Researcher: The target is an ArsR/SmtB family metalloregulator from Saprospirales, a bacterial group. The binder is an antibody Fv, heavy plus light variable domain, and I number each chain straight through from its first residue.
Target sequence: MAYTTDSLQFLERATETLRAAAHPIRLSIIGLLAEEGPRTVKHIHESLDIQQPVASHHLRIMKDKGIVDVERDGQNSRYGLRDKRFAGLLEIMRELI
Starting binder, heavy then light: VH: QVQLVQSGAEVKKPGSSVKVSCKASGGSSLSNIISWVRQAPGQGLEWMGWININNGRTNYAQKFQGRVIITADESSNTAYMELNSLKSEDTAVYYCAKKVIELILIGGFWVLKVTYIWGQGTMVTVSS VL: DIVLTQTPLSLPVSLGDQASISCRSSQSRLQRILGSSLHWYLQKPGQSPKLLIYKASNRESGVPDRFSGSGSGTDFTLKISRVEAEDLGVYFCSQYGISNELTFGAGTKLELK

Predicted starting complex, target first:
């Protein structure tokens, strides 16, 4: 099958975005944010019972691919889901598997 | 709005089977899950199992494993619950409940709302 | 598997009283994160359960503001600020689990003294 430059570029970007979600900790963060709304890194790492540098690392991976976004509020930064399709991701997966 | 309409009341003898239908109409949802829940007179709610009406996958509560069969007809958007080897303690109202997923935008971020819509119930009476 | 423990099982009241119903969940921290919102229902005789509160504290449309839900983690409370005759019935808490199983509390019967 011959791909156009545009279709190959799309498939490469789609793959990298899926990889950014494909981790138990990152899926757990997505689920937490879908349930509770935007949260700080402190709240996230405490809720997941992981160390704060671990939570920050996974948030950066997802932010770089547009899965989460951050809103600054003075000294507090809150991460949340800007796209409803990611907010529904765990429910979709729960019904598939 | 999603609505669930169940089949009518039934009177059954011990040892027989019953098959209750639940037709979903209106609206669409991300979820294809229909659960079955029963309630004996004066008792609480008891989950029996669910079906994904799109792919036919089921999950049964351990208490009902081997006696309940939940099926679906995707073309008519209808789920069925069949309970075999009926006993007098199976006398109950049988409900279907459909999972409804809503996504709500709050302050520029998306939040999940999951609820259930209930059918009207089907009374099944098991007596000699 | 989630176990929901309601207290009390019976709650006798006079009209105008404040009522409080507790629901305690056995769910793990991970189960909470994976999306098992706590709901409150009222069931009147001969009727299907009617949603009052979703996600622990949010009133469903059309539910009077005398109903409020609170709590987080594993401990949840439903309060009625002034009980009216239409509020009598059986109250259930409910959650759904990781595999979409529904779990219900045993119920609290709100009844006149």
């Amino acid at each position: 099958m011959a791909y156009t430059t545009d279709s190959l570029q799309f498939l490469e970007r789609a793959t990298e975005t899926l990889r950014a979600a494909a981790h138990p900790i990152r899926l757990s963060i997505i689920g937490l944010l879908a349930e509770e709304g935007p949260r700080t890194v402190k709240h996230i790492h405490e809720s997941l019972d992981i160390q704060q540098p671990v939570a920050s690392h996974h948030l950066r991976i997802m932010k770089d691919k547009g899965i989460v976004d951050v809103e600054r509020d003075g000294q507090n930064s809150r991460y949340g889901l800007r796209d409803k399709r990611f907010a529904g991701l765990l429910e979709i997966m729960r019904e598939l598997i | 709005q999603v609505q669930l309409v169940q089949s009518g009341a039934e009177v059954k003898k011990p040892g027989s089977s019953v098959k209750v239908s639940c037709k979903a109409s209106g609206g669409s949802s991300l979820s294809n899950i229909i659960s079955w829940v029963r309630q004996a007179p004066g008792q609480g709610l008891e989950w029996m199992g669910w079906i994904n009406i799109n792919n036919g996958r089921t999950n049964y509560a351990q208490k009902f494993q081997g006696r309940v069969i939940i099926t679906a007809d995707e073309s008519s958007n209808t789920a069925y619950m069949e309970l075999n080897s009926l006993k007098s303690e199976d006398t109950a109202v049988y409900y279907c409940a459909k999972k409804v997923i809503e996504l709500i935008l709050i302050g520029g971020f998306w939040v999940l709302k999951v609820t259930y819509i209930w059918g009207q119930g089907t009374m099944v009476t098991v007596s000699s | 598997d989630i176990v929901l423990t309601q207290t009390p099982l019976s709650l006798p009241v006079s009209l105008g009283d404040q009522a409080s119903i507790s629901c305690r969940s056995s769910q793990s921290r991970l189960q909470r994160i994976l999306g098992s919102s706590l709901h409150w229902y009222l069931q009147k005789p001969g009727q299907s359960p009617k949603l009052l509160i979703y996600k622990a504290s949010n009133r469903e449309s059309g539910v009077p503001d005398r109903f409020s839900g609170s709590g987080s983690g594993t401990d949840f409370t439903l309060k009625i600020s002034r009980v009216e005759a239409e509020d009598l019935g059986v109250y259930f808490c409910s959650q759904y689990g990781i595999s979409n199983e529904l779990t219900f509390g045993a119920g609290t019967k709100l009844e006149l003294k």
How does this design sit?

Modeller: Everything here, structures and binding effects alike, is computed; nothing has been measured. In the model, the third heavy loop does much of the work. Heavy Phe109 and Trp110 lie over target residues Pro38, Glu71 and Gly80 to Lys84, while heavy Lys99 pairs with target Glu91. The first two heavy loops gather around target Glu95 and Ile97, near the end of the chain. The light chain covers target Glu35, Ser47 and Leu48, and its third loop meets Glu91 and Arg94.

Researcher: Start with heavy Trp110Asp. Trp110 pairs backbone to backbone with target Leu81, its side chain hydrogen-bonds to the backbone of Arg82, and it packs against Arg82, Asp83 and Lys84. Good idea or bad idea for binding?

Modeller: Bad idea; predicted binding drops sharply, and the starting design remains the incumbent. The model finds no dependable placement for the variant, so there are no new contacts to read. Probably a small, charged Asp cannot replace the broad aromatic surface of Trp.

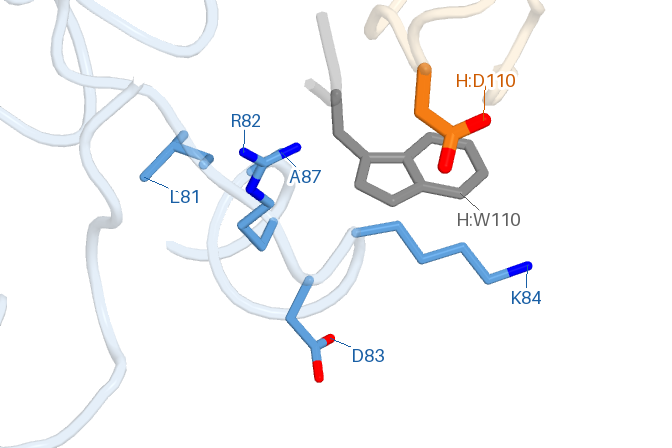
Heavy Trp110Asp laid onto the earlier pose, with the old side chain gray, the new one orange and target residues Leu81, Arg82, Asp83, Lys84 and Ala87 blue. Only one of the repeated predictions is pictured each time, with dashes for its possible hydrogen bonds; the description keeps to bonds found in a majority of the models.

Researcher: Next, heavy Phe109Tyr + light Ser37Gly. Phe109 packs on target Pro38, Glu71, Gly80, Leu81 and Arg82; Ser37, in the first light loop, hydrogen-bonds to Glu35. Is the pair neutral as far as binding goes?

Modeller: No, it's detrimental, with a large predicted loss. The incumbent stays. Again the pose cannot be trusted, so neither new residue has contacts worth describing. Gly37 has no side chain to replace the serine's hydrogen bond, which may contribute, but the round cannot divide the blame.

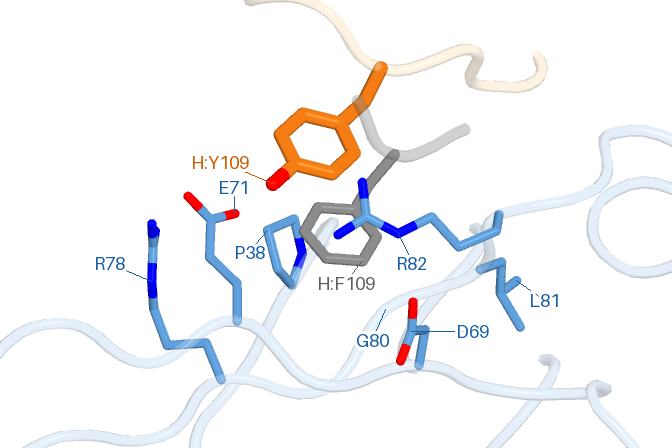
Heavy Phe109Tyr laid onto the earlier pose, beside target Pro38, Asp69, Glu71, Arg78, Gly80, Leu81 and Arg82.

Researcher: Light Tyr96Arg, in the third light loop. Tyr96 hydrogen-bonds to target Glu91 and packs on it. Does the substitution damage binding?

Modeller: It doesn't; predicted binding improves, and Arg96 joins the incumbent. It forms a salt bridge with Glu91, though it also sits near the like-charged Arg94, and light Asn100 stops packing there. The likely gain is the opposite charge facing Glu91.

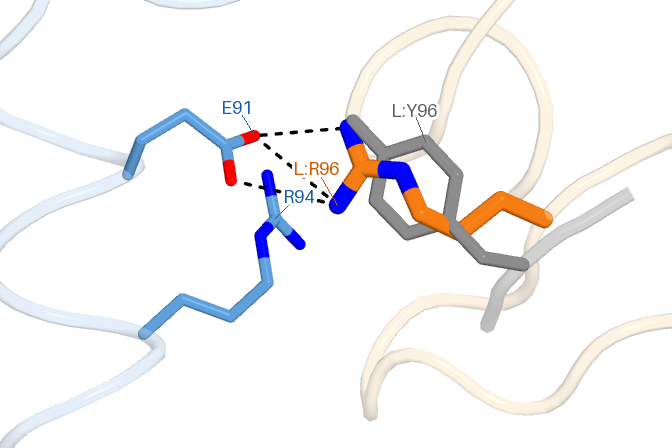
Light Tyr96Arg, with target Glu91 and Arg94.

Researcher: Does heavy Val111Ser reduce how well the binder holds onto the target? Val111, in the third heavy loop, only grazes target Ala34, Glu35 and Gly37.

Modeller: Yes, the hold is predicted to be reduced, so Val111 stays. Ser111 makes equally faint contact, now with Leu33, Ala34 and Gly37. Those contacts don't explain the loss.

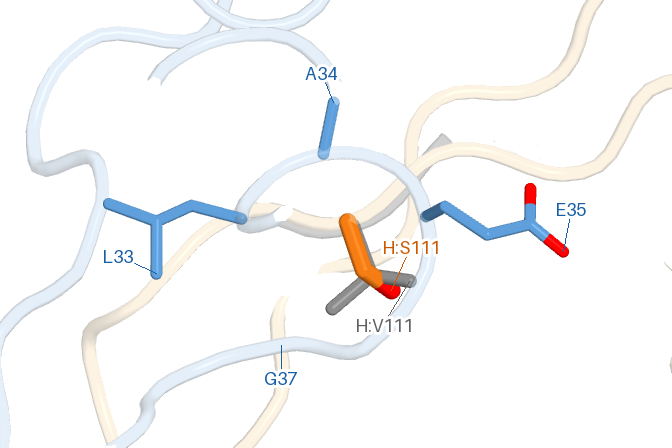
Heavy Val111Ser, near target Leu33, Ala34, Glu35 and Gly37.

Researcher: Now heavy Asn55Tyr + light Lys55Asn, both in second loops. Heavy Asn55 only skims target Glu95 and Leu96. Light Lys55 has a salt bridge to Glu35, packs on it and hydrogen-bonds to its backbone. Is the pair tolerated without loss of affinity?

Modeller: No, affinity is predicted to be lost, and the incumbent is unchanged. Tyr55 touches the same two residues just as lightly. Light Asn55 keeps the hydrogen bond to Glu35's backbone but, being uncharged, gives up the salt bridge. That may matter, though heavy Asn52 also loses its bond to Glu95's backbone, and the two substitutions aren't separated.

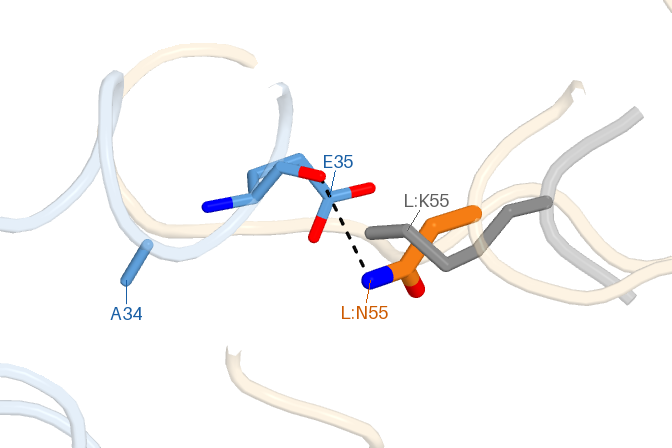
Light Lys55Asn, with target Ala34 and Glu35.

Researcher: Heavy Asn32Ser + heavy Gly108Asn: good idea or bad idea? Asn32, in the first heavy loop, uses its backbone to hydrogen-bond to target Glu95; Gly108, in the third, does likewise to Arg82.

Modeller: Good idea; affinity is predicted to rise, and both substitutions are carried forward. Ser32 keeps the backbone bond to Glu95. Asn108 trades the Arg82 bond for a hydrogen bond to Glu71, and packs on it. The new polar side chain at 108 could be helping, but the round doesn't isolate it from Ser32.

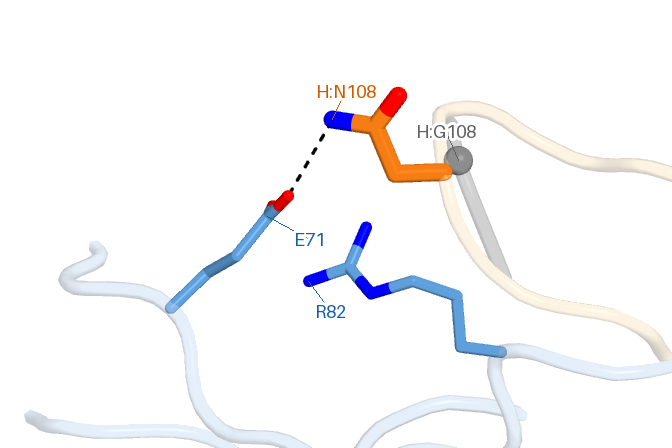
Heavy Gly108Asn, with target Glu71 and Arg82.

Researcher: Heavy Phe109Ile + heavy Val114Ile. In the incumbent, Phe109 packs on target Pro38, Asp69, Glu71, Gly80, Leu81 and Arg82, and Val114 packs on Glu91. Is this a neutral change?

Modeller: No, it's detrimental, and the predicted loss is large. The incumbent stands. The model gives no reliable pose, so no new contacts can be claimed. Ile109 lacks the flat aromatic ring of Phe, a plausible cause, though Val114Ile came along with it.

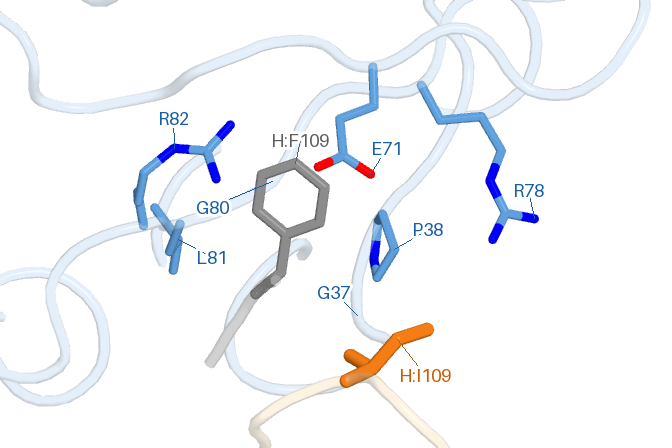
Heavy Phe109Ile laid onto the earlier pose, beside target Gly37, Pro38, Glu71, Arg78, Gly80, Leu81 and Arg82.

Researcher: Assess whether heavy Ile33Glu damages binding. Ile33, in the first heavy loop, packs on target Glu95.

Modeller: It does; predicted binding suffers, and Ile33 is retained. Glu33 now faces Glu95, acid against acid. Heavy Asn52 gains a hydrogen bond to Glu95 and light Lys55 a salt bridge to Glu35, but the repulsion probably outweighs them.

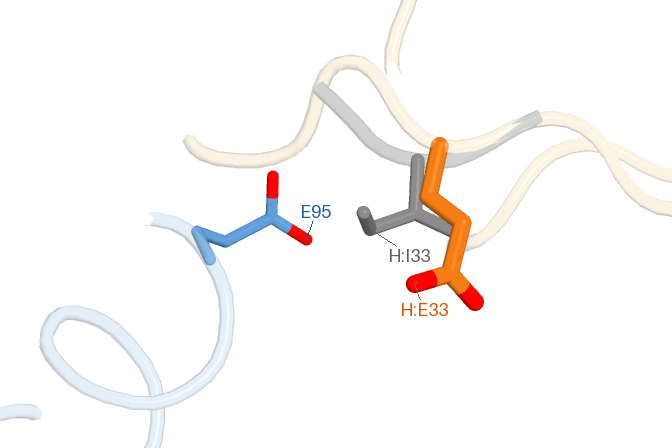
Heavy Ile33Glu, with target Glu95.

Researcher: Does heavy Asn52Arg + light Leu34Tyr weaken the hold? Asn52, in the second heavy loop, hydrogen-bonds to the backbone of target Glu95. Leu34, in the first light loop, bonds to Arg94 through its own backbone.

Modeller: Yes, the hold is predicted to be reduced, and neither is kept. Yet Arg52 reaches the backbones of Arg94, Glu95 and Ile97, and Tyr34 keeps its backbone bond. Light Ile33 does lose its packing on Ser47, but the contacts as a whole don't account for the result.

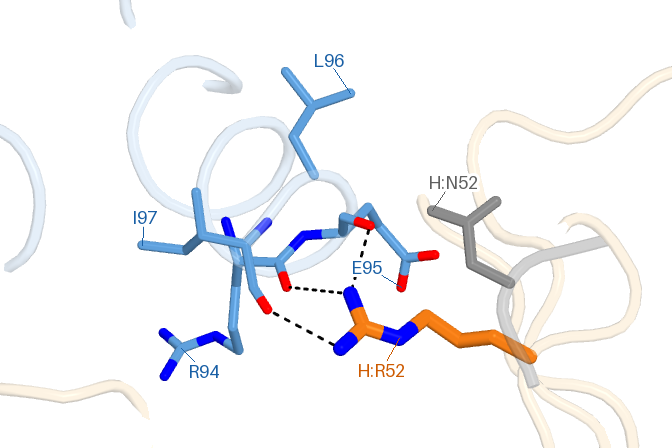
Heavy Asn52Arg, with target Arg94, Glu95, Leu96 and Ile97.

Researcher: What about light Arg96Tyr, putting tyrosine back into the improved background? Arg96 has its salt bridge to target Glu91, with Arg94 close by. Is the reversal tolerated without loss of affinity?

Modeller: No, affinity is predicted to be lost, so Arg96 stays. Tyr96 hydrogen-bonds to Glu91 and packs on both Glu91 and Arg94. More packing doesn't make up the difference, which again suggests that the charge pairing matters.

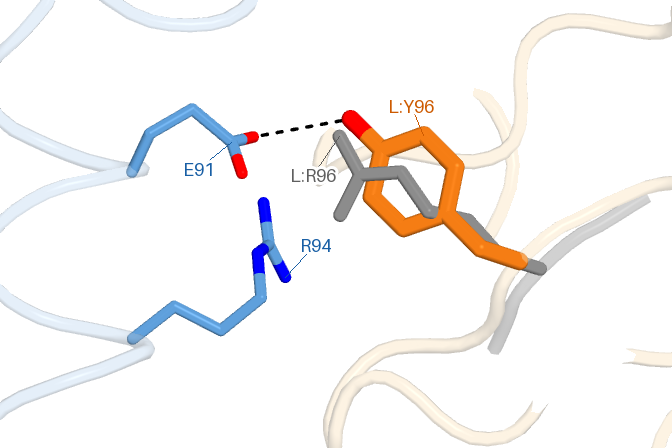
Light Arg96Tyr, with target Glu91 and Arg94.

Researcher: Heavy Ile101Leu + light Leu34Ser: good or bad for binding? Ile101, in the third heavy loop, packs on target Glu91, and Leu34 still has its backbone bond to Arg94.

Modeller: Bad; binding is predicted to drop, and the incumbent holds. Leu101 still packs on Glu91 and Ser34 still makes the backbone bond. Light Ile33 loses Ser47 while Lys55 gains a salt bridge to Glu35. Nothing there clearly explains the loss.

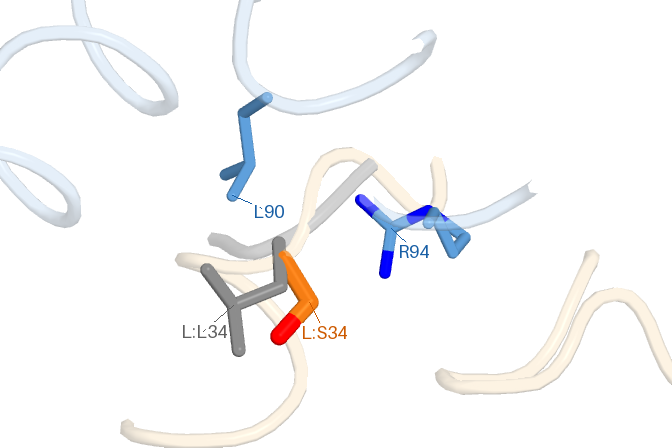
Light Leu34Ser, with target Leu90 and Arg94.

Researcher: Is heavy Ser31Glu + heavy Trp110Ile neutral? Ser31, in the first heavy loop, hydrogen-bonds to target Glu95. Trp110 has the same Leu81, Arg82, Asp83 and Lys84 contacts as at the start.

Modeller: No, it's detrimental, with a large predicted drop; both original residues stay. Glu31 merely brushes Glu95. Ile110 keeps the backbone pairing with Leu81 and packs on Arg82, Asp83, Lys84 and Ala87, but loses the side-chain hydrogen bond to Arg82's backbone. That loss may count, as may an acid placed near Glu95; the round can't rank them.

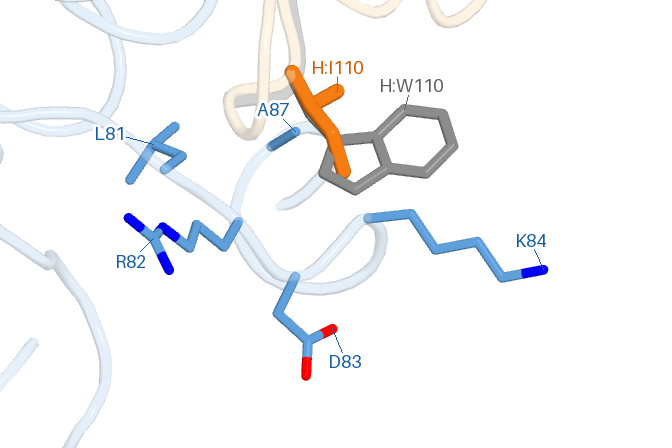
Heavy Trp110Ile, with target Leu81, Arg82, Asp83, Lys84 and Ala87.

Researcher: Does heavy Leu103Ile + light Arg96Gln damage binding? Leu103, in the third heavy loop, packs on target Lys84 and Ala87; Arg96 holds Glu91.

Modeller: It does; predicted binding suffers badly, and the incumbent is kept. Ile103 packs only on Lys84. Gln96 has just faint contact with Glu91 and Arg94, and without a charge it cannot form the salt bridge. That is a likely contributor, not a proven sole cause.

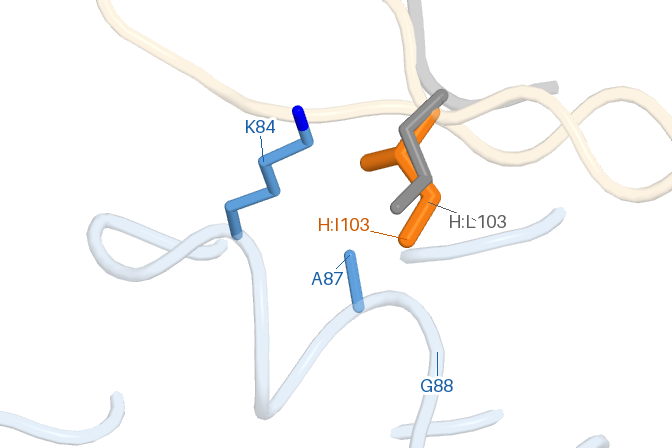
Heavy Leu103Ile, with target Lys84, Ala87 and Gly88.

Researcher: Heavy Asn108Ile + heavy Leu112Gly. Asn108 hydrogen-bonds to target Glu71 and packs on it. Leu112, in the same loop, pairs backbone to backbone with Ala34 and packs on Ala34 and Glu91. Does this reduce the hold?

Modeller: No, the hold is predicted to become firmer, and both enter the incumbent. Ile108 packs on Glu71 and Arg82, with a backbone hydrogen bond to Arg82. Gly112 keeps the pairing with Ala34 but drops the side-chain packing. The wider packing at 108 may help; the separate effect of Gly112 is unknown.

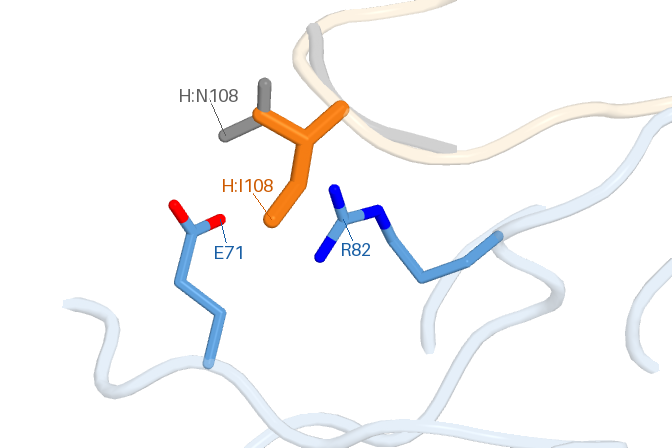
Heavy Asn108Ile, with target Glu71 and Arg82.

Researcher: Is heavy Val114Ile + light Leu34Lys tolerated? Val114 packs on target Glu91, and Leu34 bonds through its backbone to Arg94.

Modeller: No, affinity is predicted to be lost, by a large margin. Neither is adopted. Ile114 still packs on Glu91. Lys34 gains a salt bridge to Glu91 but no longer has the backbone bond to Arg94, and now sits near that like charge. This crowding of positive charge is a possible reason, with Val114Ile not ruled out.

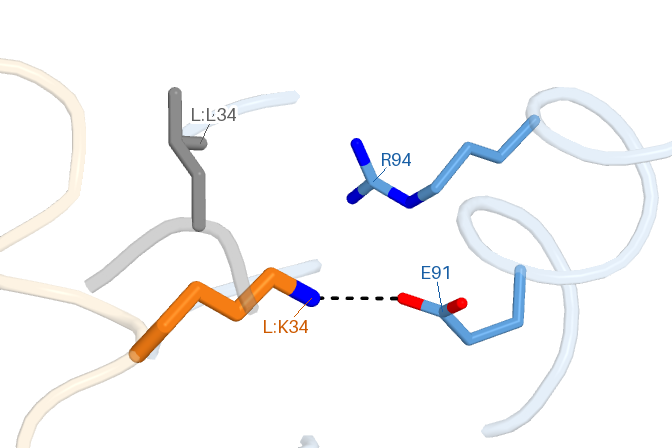
Light Leu34Lys, with the old binder laid onto the new pose beside target Glu91 and Arg94.

Researcher: Heavy Leu103Tyr alone, then: good idea or bad? Leu103 still packs on target Lys84 and Ala87.

Modeller: Neither, really. Predicted binding holds about steady, and the incumbent keeps Leu103. Tyr103 packs on Lys84, Ala87 and Gly88, so its larger ring seems to fit here without a clear benefit.

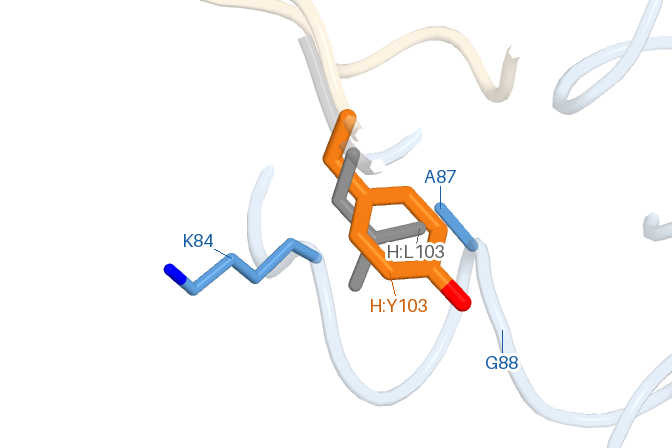
Heavy Leu103Tyr, with target Lys84, Ala87 and Gly88.

Researcher: Is heavy Trp110Glu a neutral change? Trp110 still pairs with target Leu81, bonds to Arg82's backbone and packs across Arg82, Asp83 and Lys84.

Modeller: No, it's detrimental, with a large predicted loss, and Trp110 stays. No trustworthy pose emerges, so the new contacts are unknown. As with Asp, an acidic side chain probably cannot supply the aromatic packing.

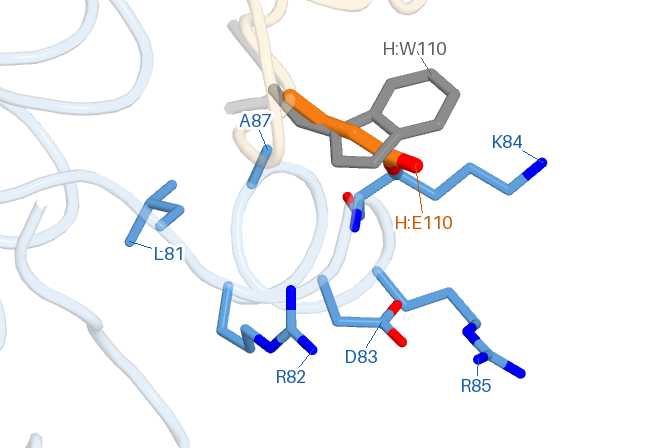
Heavy Trp110Glu laid onto the earlier pose, beside target Leu81, Arg82, Asp83, Lys84, Arg85 and Ala87.

Researcher: Assess heavy Ser31Arg + light Lys55Arg. Ser31 hydrogen-bonds to target Glu95; Lys55 packs on Glu35 and bonds to its backbone. Is binding damaged?

Modeller: It is; predicted binding suffers, and the incumbent is unchanged. Arg55 reproduces the lysine's contacts. Arg31 only skims Glu95, and neighbouring Ser32 loses its backbone bond there. Those lost hydrogen bonds are the likelier reason, though the pair was tested together.

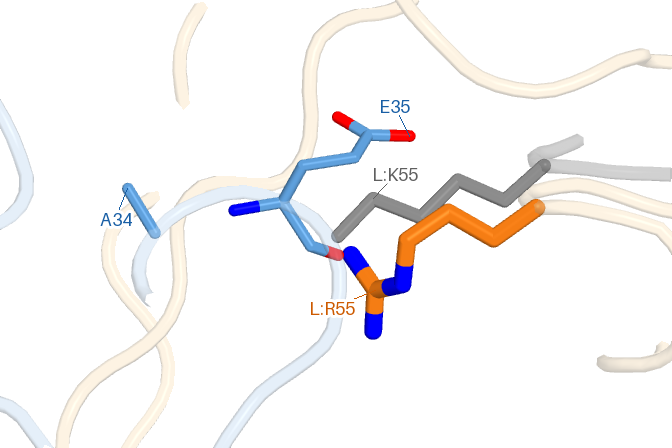
Light Lys55Arg, with target Ala34 and Glu35.

Researcher: So which design finishes best?

Modeller: The one carrying heavy Asn32Ser + Gly108Ile + Leu112Gly and light Tyr96Arg. It is predicted to bind far better than the starting design.
Final binder, heavy then light: VH: QVQLVQSGAEVKKPGSSVKVSCKASGGSSLSSIISWVRQAPGQGLEWMGWININNGRTNYAQKFQGRVIITADESSNTAYMELNSLKSEDTAVYYCAKKVIELILIGIFWVGKVTYIWGQGTMVTVSS VL: DIVLTQTPLSLPVSLGDQASISCRSSQSRLQRILGSSLHWYLQKPGQSPKLLIYKASNRESGVPDRFSGSGSGTDFTLKISRVEAEDLGVYFCSQRGISNELTFGAGTKLELK

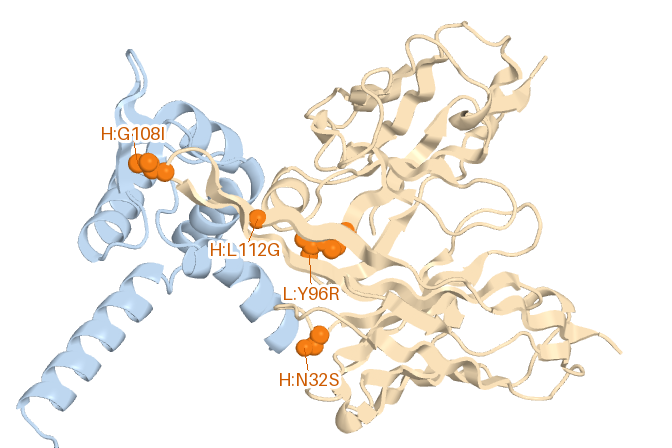
The whole final complex, target pale blue and binder pale orange, with the side chains that differ from the start as orange spheres.

Researcher: What does this target want from a binder?

Modeller: The predictions favor a large aromatic anchor at heavy 110: Asp and Glu each fail badly alone, and Ile fails in a pair. Keeping Phe at heavy 109 also looks wise, though Tyr and Ile were tried only alongside other changes. Next to them, heavy 108 seems to suit a side chain that packs on target Glu71 and Arg82, and heavy 103 accepts Leu or Tyr about equally.

Target Glu91 favors a positive charge at light 96, the best-supported charge lesson here, since Tyr does worse in both directions. That doesn't make every added positive charge welcome: Lys at light 34, near Arg94, belongs to a pair that fares far worse. Leu is the safer choice there, as the pairs containing Tyr or Ser also lose.

Around target Glu95, the predictions favor Ile at heavy 33 and advise against an acid there. They also lean towards the small, hydrogen-bonding Ser at heavy 31, and towards Lys at light 55 by Glu35, but both rest on paired changes. Heavy 111 is a caution: Val is preferred to Ser even though it hardly meets the target, so visible contacts don't tell the whole story.